The target is antibiotic biosynthesis monooxygenase from Nocardiopsis.

Target sequence: MAAETTTQRFAYVLTLQFPMGGMNHFISEATGILDVPTGHSRHVVYQEIRQSMINQAHRQGPAGPPSTIFFDLAPDTL

Starting minibinder sequence: SLEEFIRREEKNIKDVIKIFYDMKKEEKERKLKEFEEVAKNSSDEKEIRKKADEVLNYFYSQPNFKGIKFYFN

Predicted starting complex, target first:
């Protein structure tokens, strides 16, 4: 039915570790499904998810710049 | 300041909107405008935060997109 789709469906996981000062840290994990325009940059998708997670972390409390522990972005097909 | 708070929440919404590549531009703009109207007409940070939460949850609850979960240990 969607004969002229310009998107492809991907599953993602992004896990970040946020410092909180001293030796304290917390872990944030985002998972989900995205319909991404064909030819869109994997790196851009990563940065956009990461920024959203950073914004949400800052809403919860003080957090430093995160370290990326794991990122996967792959077609949502087997 | 209240103005800085509003700008930060607005940026949060704009950044989340970027992830919804296949959503209609009109819908994205409508949801952002819903926040901006409350922020424009209120001086109550709690009310403004509540509206920001509603808009963000709208995007994180989309039927075709599993939301971003954040947890704190």

All structures and binding outcomes here are predictions drawn from computed models of the interface, and none has been measured.

## Round 1: K18->E

The mutation K18->E, in helix 1 of the binder, is expected to reduce affinity sharply. The lysine lies against target E48, and with glutamate in its place no reliable binding pose emerges. Bringing like charges together probably makes this contact repulsive. The starting sequence remains the working design.

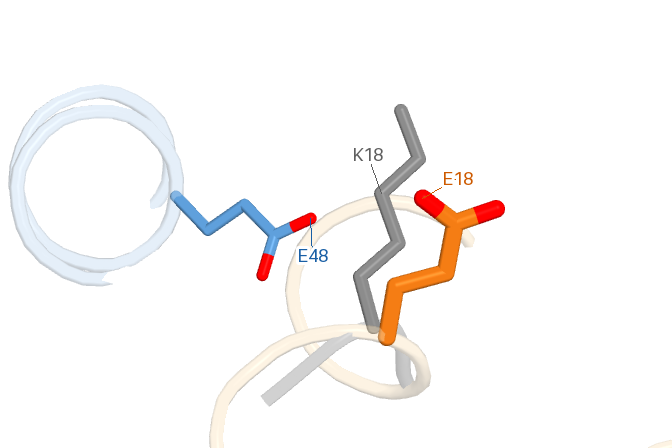
K18->E overlaid on the earlier pose beside target E48, with the old side chain in gray, the new one in orange and the target residue in blue. In every panel, a dashed line is a polar contact in that particular model; some don't hold up in repeat predictions, and the text doesn't count them.

## Round 2: Y60->L

For Y60->L in helix 3, a large loss of affinity is predicted. The tyrosine rests on target Q56, whereas the leucine variant cannot be placed on the target with confidence. Leucine keeps some hydrophobic bulk but lacks the ring's reach and the hydroxyl, either of which may matter. Y60 is retained.

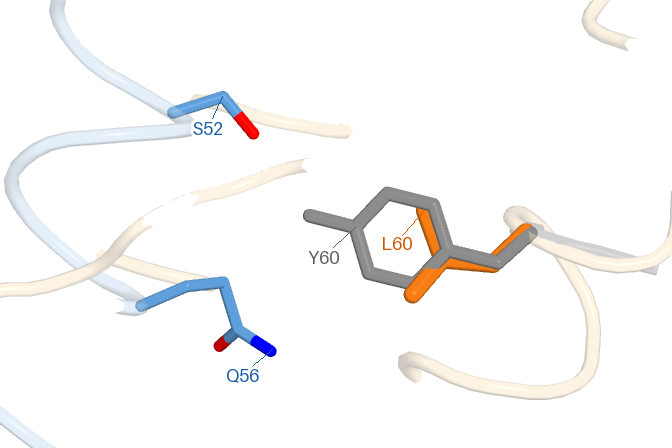
Y60->L overlaid on the earlier pose, with target S52 and Q56.

## Round 3: K11->S

K11->S in helix 1 is expected to reduce affinity. The lysine grazes target Q51 and N55, and the shorter serine reaches only N55. Elsewhere, binder Y21 and F70 gain packing against target L34 and A57, respectively, and binder G67 forms a backbone hydrogen bond with target T31. These mostly added contacts do not explain the decline. The mutation is dropped.

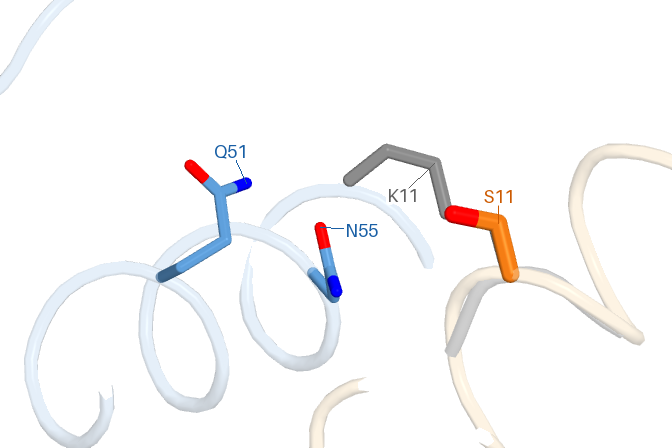
K11->S with target Q51 and N55.

## Round 4: D53->V

With D53->V in helix 3, predicted affinity falls steeply. The aspartate forms a salt bridge with target R59, which uncharged valine cannot make, and the variant has no dependable pose. Losing a counter-charge for the arginine is a plausible cause. The working design is unchanged.

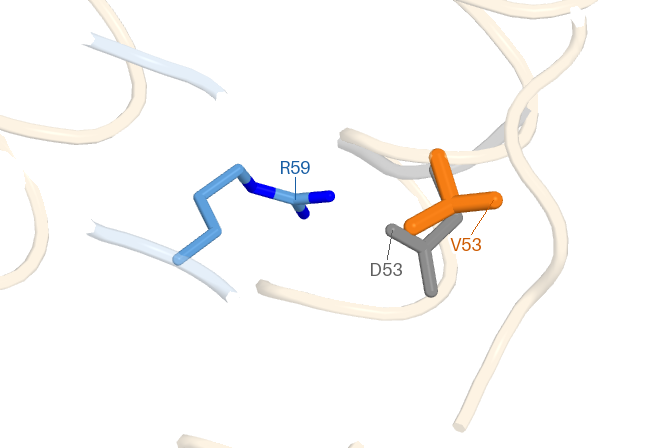
D53->V overlaid on the earlier pose, with target R59.

## Round 5: I19->V

I19->V in helix 1 is expected to enhance affinity. Isoleucine packs against target E48, while valine, one carbon smaller, meets both E48 and I49. Binder Y60 gains a hydrogen bond to the backbone of target S52, and binder P63 and I68 pair through their backbones with target I33 and E29, respectively. At the binder's C-terminus, Y71 loses its packing on target I27, as does F72 on target M20 and F26.

The smaller side chain may let the binder settle more snugly against the target helix and the neighboring strand. This variant becomes the working design.

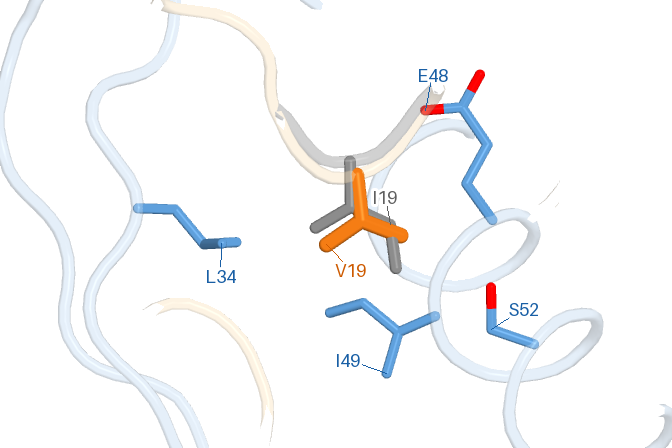
I19->V with target L34, E48, I49 and S52.

## Round 6: F65->Y

F65->Y, in the loop after helix 3, is expected to reduce affinity greatly. The phenylalanine sits against target A30 and M53, both nonpolar, and the tyrosine variant yields no convincing complex. The only addition is a hydroxyl, which may lack room or a hydrogen-bonding partner in this hydrophobic spot. F65 stays.

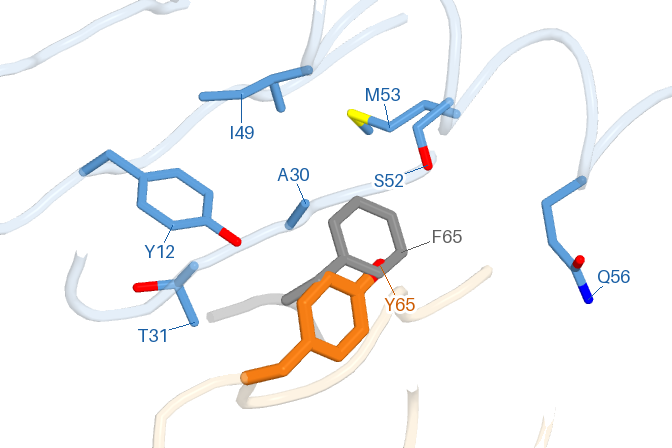
F65->Y among target residues including Y12, A30, S52 and M53.

## Round 7: Y21->H

Y21->H, in the loop after helix 1, brings a large predicted drop in affinity. Tyrosine lies against target V36, P37, H40, V45 and E48, and hydrogen-bonds to E48. Histidine keeps that bond but packs only against P37 and H40. Backbone bonds from binder P63, I68 and F70 to target I33, E29 and I27, respectively, also disappear.

The hydrogen bond alone therefore seems insufficient, and the larger, less polar ring is probably needed to cover the target's valines. The working design keeps Y21.

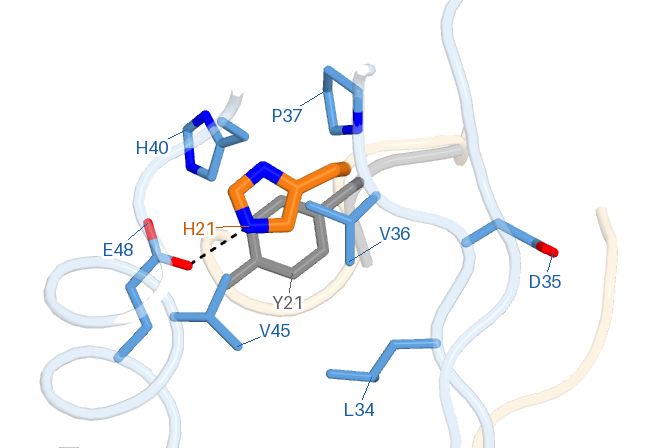
Y21->H among target residues including V36, P37, H40, V45 and E48.

## Round 8: V16->K

With V16->K in helix 1, affinity is expected to be much lower. The valine only brushes target S52, yet the lysine variant has no well-defined pose. A long, charged side chain may be hard to accommodate so close to the target helix, or may disturb the binder's own packing. The mutation is not carried forward.

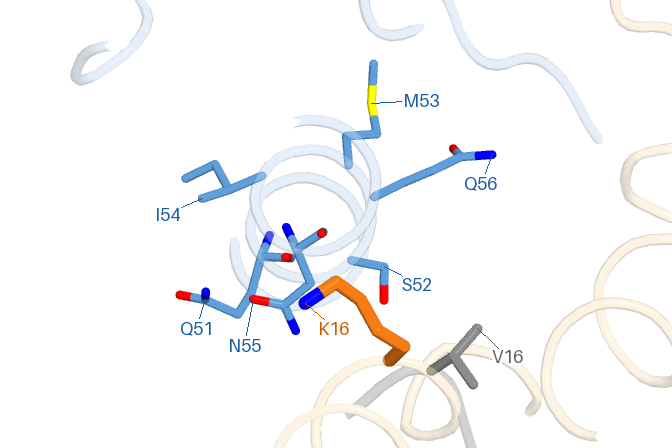
V16->K overlaid on the earlier pose, with target Q51 through Q56.

## Round 9: D53->Y

D53->Y in helix 3 is expected to reduce affinity severely. It removes the carboxylate that pairs with target R59, and the binder's placement becomes uncertain. An aromatic ring can stack on arginine, but here tyrosine, like valine, appears unable to stand in for aspartate. D53 is retained.

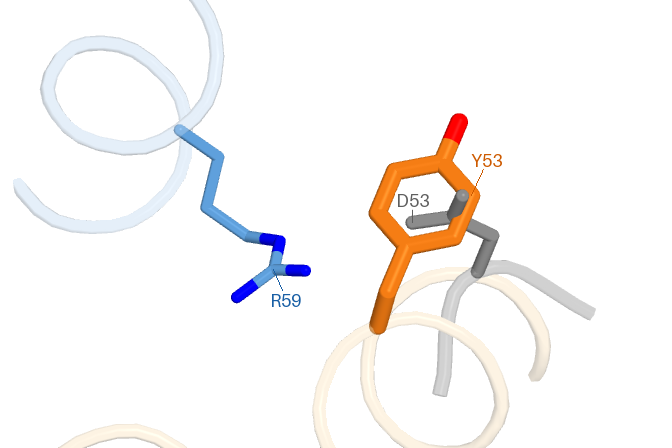
D53->Y with target R59.

## Round 10: L56->S

For L56->S in helix 3, the expected result is far weaker affinity. Leucine packs against target R59, and the serine variant gives no trustworthy pose. A small polar side chain offers little surface to the arginine's long stem, which suggests that R59 needs nonpolar support as well as charge pairing. Serine may also destabilize the helix. L56 stays.

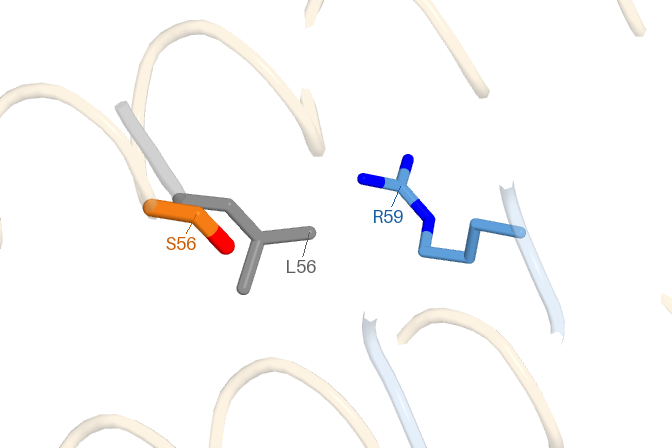
L56->S with target R59.

## Round 11: K11->T

K11->T in helix 1 is expected to reduce affinity substantially. Like serine, threonine keeps a glancing contact with target N55 and loses the one with Q51. The binder also shifts, breaking hydrogen bonds from its Y60, P63 and N64 to target S52, I33 and Y12, respectively. In exchange, binder K69 pairs with the backbone of target E29, and binder F70 meets target S28 and Q56.

Both replacements favor helices less than lysine does, so the effect may be indirect; the light contacts at this position do not account for it. K11 is kept.

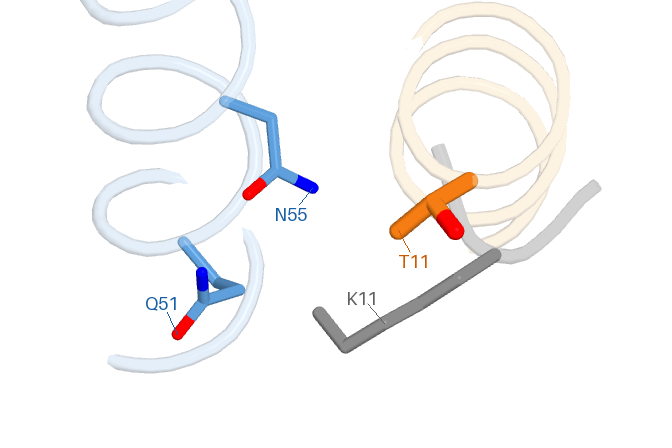
K11->T with target Q51 and N55.

## Round 12: K66->P

With K66->P, in the loop after helix 3, modelled affinity drops sharply. The lysine's backbone hydrogen-bonds to that of target T31, whereas proline merely skims target I33. The pose moves, and binder Y60, P63 and N64 again lose their hydrogen bonds to the target. New contacts form between binder K69 and Y71 and target E29, and between binder F70 and target Q56.

Proline has no amide hydrogen and restricts the backbone, which probably spoils pairing along the target strand. The mutation is discarded.

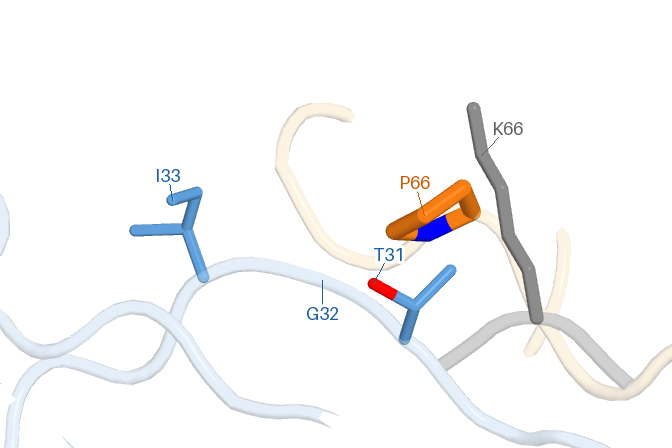
K66->P with target T31, G32 and I33.

## Round 13: E9->I

E9->I in helix 1 is expected to reduce affinity by a wide margin. The glutamate forms a salt bridge with target R59, and with isoleucine no credible pose is found. Binder D53 is still present, suggesting that the arginine needs acidic partners from both helix 1 and helix 3. E9 remains.

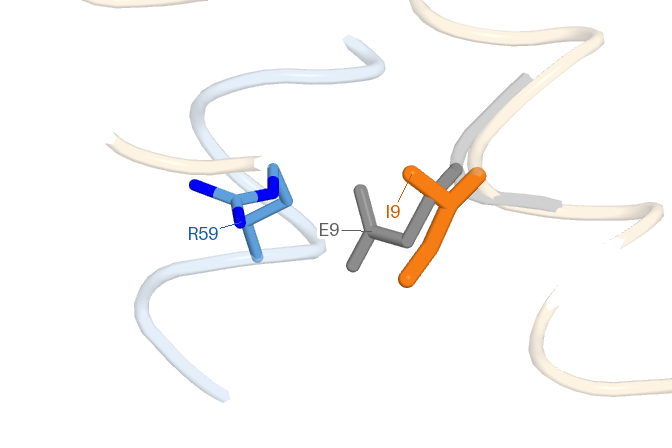
E9->I overlaid on the earlier pose, with target R59.

## Round 14: K18->M

K18->M in helix 1 carries a large predicted cost in affinity. Methionine roughly mimics the lysine stem that lies against target E48, yet the complex can no longer be modelled with confidence. Together with K18->E, this points to the positive charge as the useful feature beside the target's glutamate. The working design keeps K18.

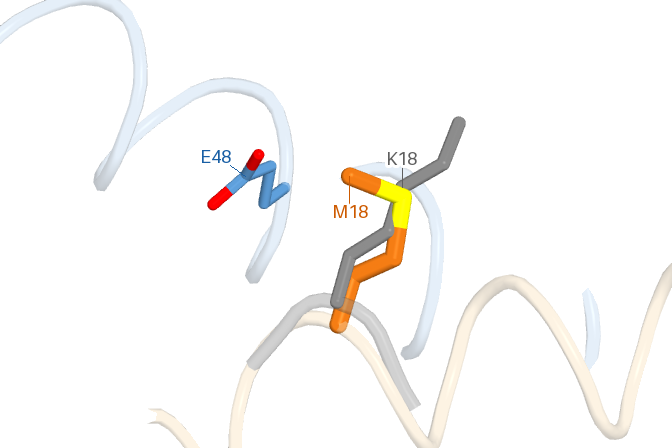
K18->M with target E48.

## Round 15: V19->Y

For V19->Y in helix 1, a steep reduction in affinity is expected. Valine fits against target E48 and I49, while the tyrosine variant finds no secure placement. The predicted order of valine, then isoleucine, then tyrosine is consistent with a tight space that cannot take an aromatic ring. V19 stays.

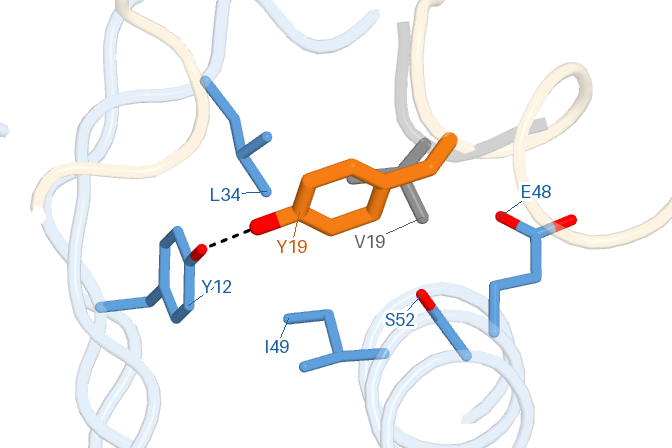
V19->Y with target Y12, L34, E48, I49 and S52.

## Round 16: N64->A

With N64->A, in the loop after helix 3, affinity is expected to improve. Alanine preserves the backbone hydrogen bond to target Y12 but gives up asparagine's packing against target L34. Binder Y71 and F72 also lose packing against target M20 and H25, respectively.

These losses do not explain the gain, although a small nonpolar side chain may suit the loop's shape or cost less to remove from water. The mutation joins I19->V in the working design.

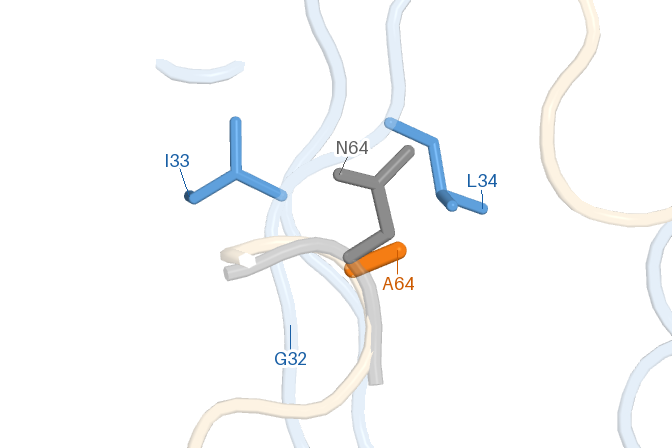
N64->A with target G32, I33 and L34.

## Round 17: I68->L

I68->L, in the loop just before the binder's strand, is expected to enhance affinity. Isoleucine packs against target A30, and leucine extends this to M53 and Q56. Binder Y60 and F70 gain packing against target S52 and Q56, respectively, and the backbone of binder K69 hydrogen-bonds to target S28. Binder R49 no longer packs against the like-charged target R59.

Leucine is the same size as isoleucine but branches farther from the backbone, which may help it span the target's strand and helix. The working design takes on this mutation.

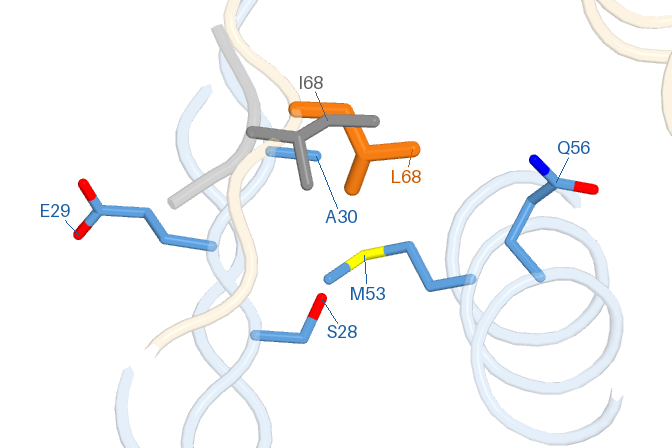
I68->L with target S28, E29, A30, M53 and Q56.

## Round 18: A64->S

A64->S, in the loop after helix 3, is expected to reduce affinity strongly. Serine keeps the backbone bond to target Y12 and adds a hydrogen bond to the backbone of target I33. Binder F65 gains packing against target A30, while binder Y60 loses its packing against target S52.

The contacts alone do not explain so large a decline. Since asparagine and serine both fare worse than alanine, burying a polar group here may cost more than it returns. A64 is retained.

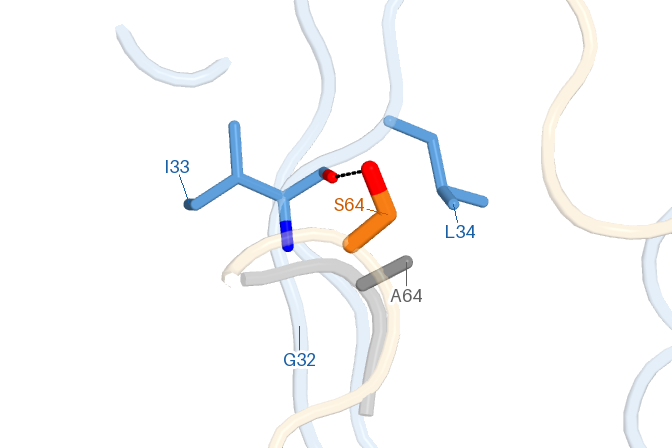
A64->S with target G32, I33 and L34.

## Round 19: D53->E

With D53->E in helix 3, predicted affinity is far lower. The salt bridge with target R59 survives, but binder Y60 and L68 lose packing against target S52 and A30, respectively. The longer side chain may hold the bridge only by nudging the binder out of its close fit. Alongside the valine and tyrosine results, this suggests that both charge and length matter. D53 stays.

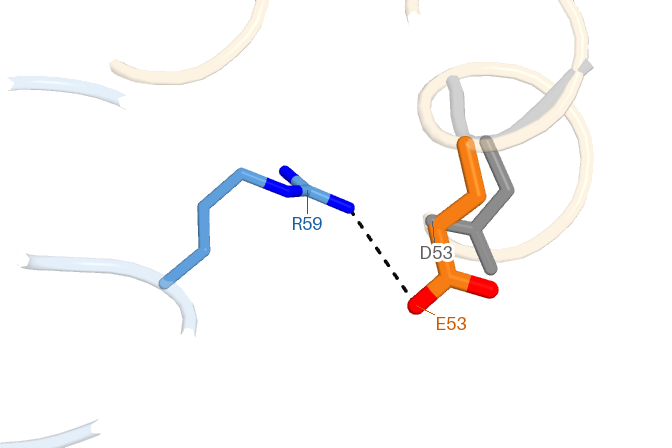
D53->E with target R59.

## The final design

The best design is the working design from round 17, which carries I19->V/N64->A/I68->L. It is expected to have much higher affinity than the starting minibinder, and its interface is modelled with confidence.

Final sequence: SLEEFIRREEKNIKDVIKVFYDMKKEEKERKLKEFEEVAKNSSDEKEIRKKADEVLNYFYSQPAFKGLKFYFN

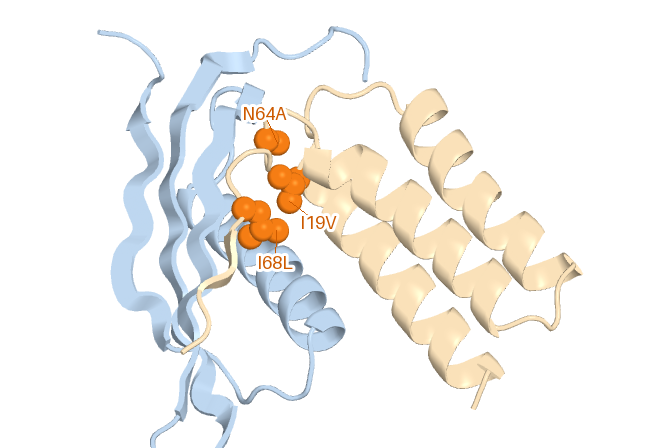
The final complex, with the target in pale blue, the binder in pale orange and the side chains changed by I19->V/N64->A/I68->L as orange spheres.

## What the predictions favor

Along the target helix, the predictions favor matching both charge and shape. Target R59 is best served by acidic side chains at binder positions 9 and 53, specifically aspartate at 53, with leucine at 56 alongside. Near target E48, the preferred binder residues are a positive K18, a compact V19 and an aromatic Y21, which hydrogen-bonds to E48 while covering target V36, P37, H40 and V45. Between these sites, binder Y60 engages target S52 and Q56. Binder N12 and D15 also contact target N55, but were not varied.

Along the target strand from I27 to I33, the models favor backbone pairing by binder P63, G67, K69 and Y71, supported by nonpolar side chains. Of those tried, alanine is preferred at binder position 64, phenylalanine at 65 and leucine at 68. Binder F70, also unvaried, packs across the target's strand and helix.

The predictions argue against removing the binder's complementary charges, shrinking Y21, L56 or Y60, or replacing K11 with serine or threonine. They also disfavor lysine at binder position 16, a bulky ring at 19, added hydroxyls at 64 or 65, and proline at 66. The predicted gains all come from modest changes to small or medium aliphatic side chains, and keeping a salt bridge or adding a hydrogen bond does not by itself preserve expected affinity.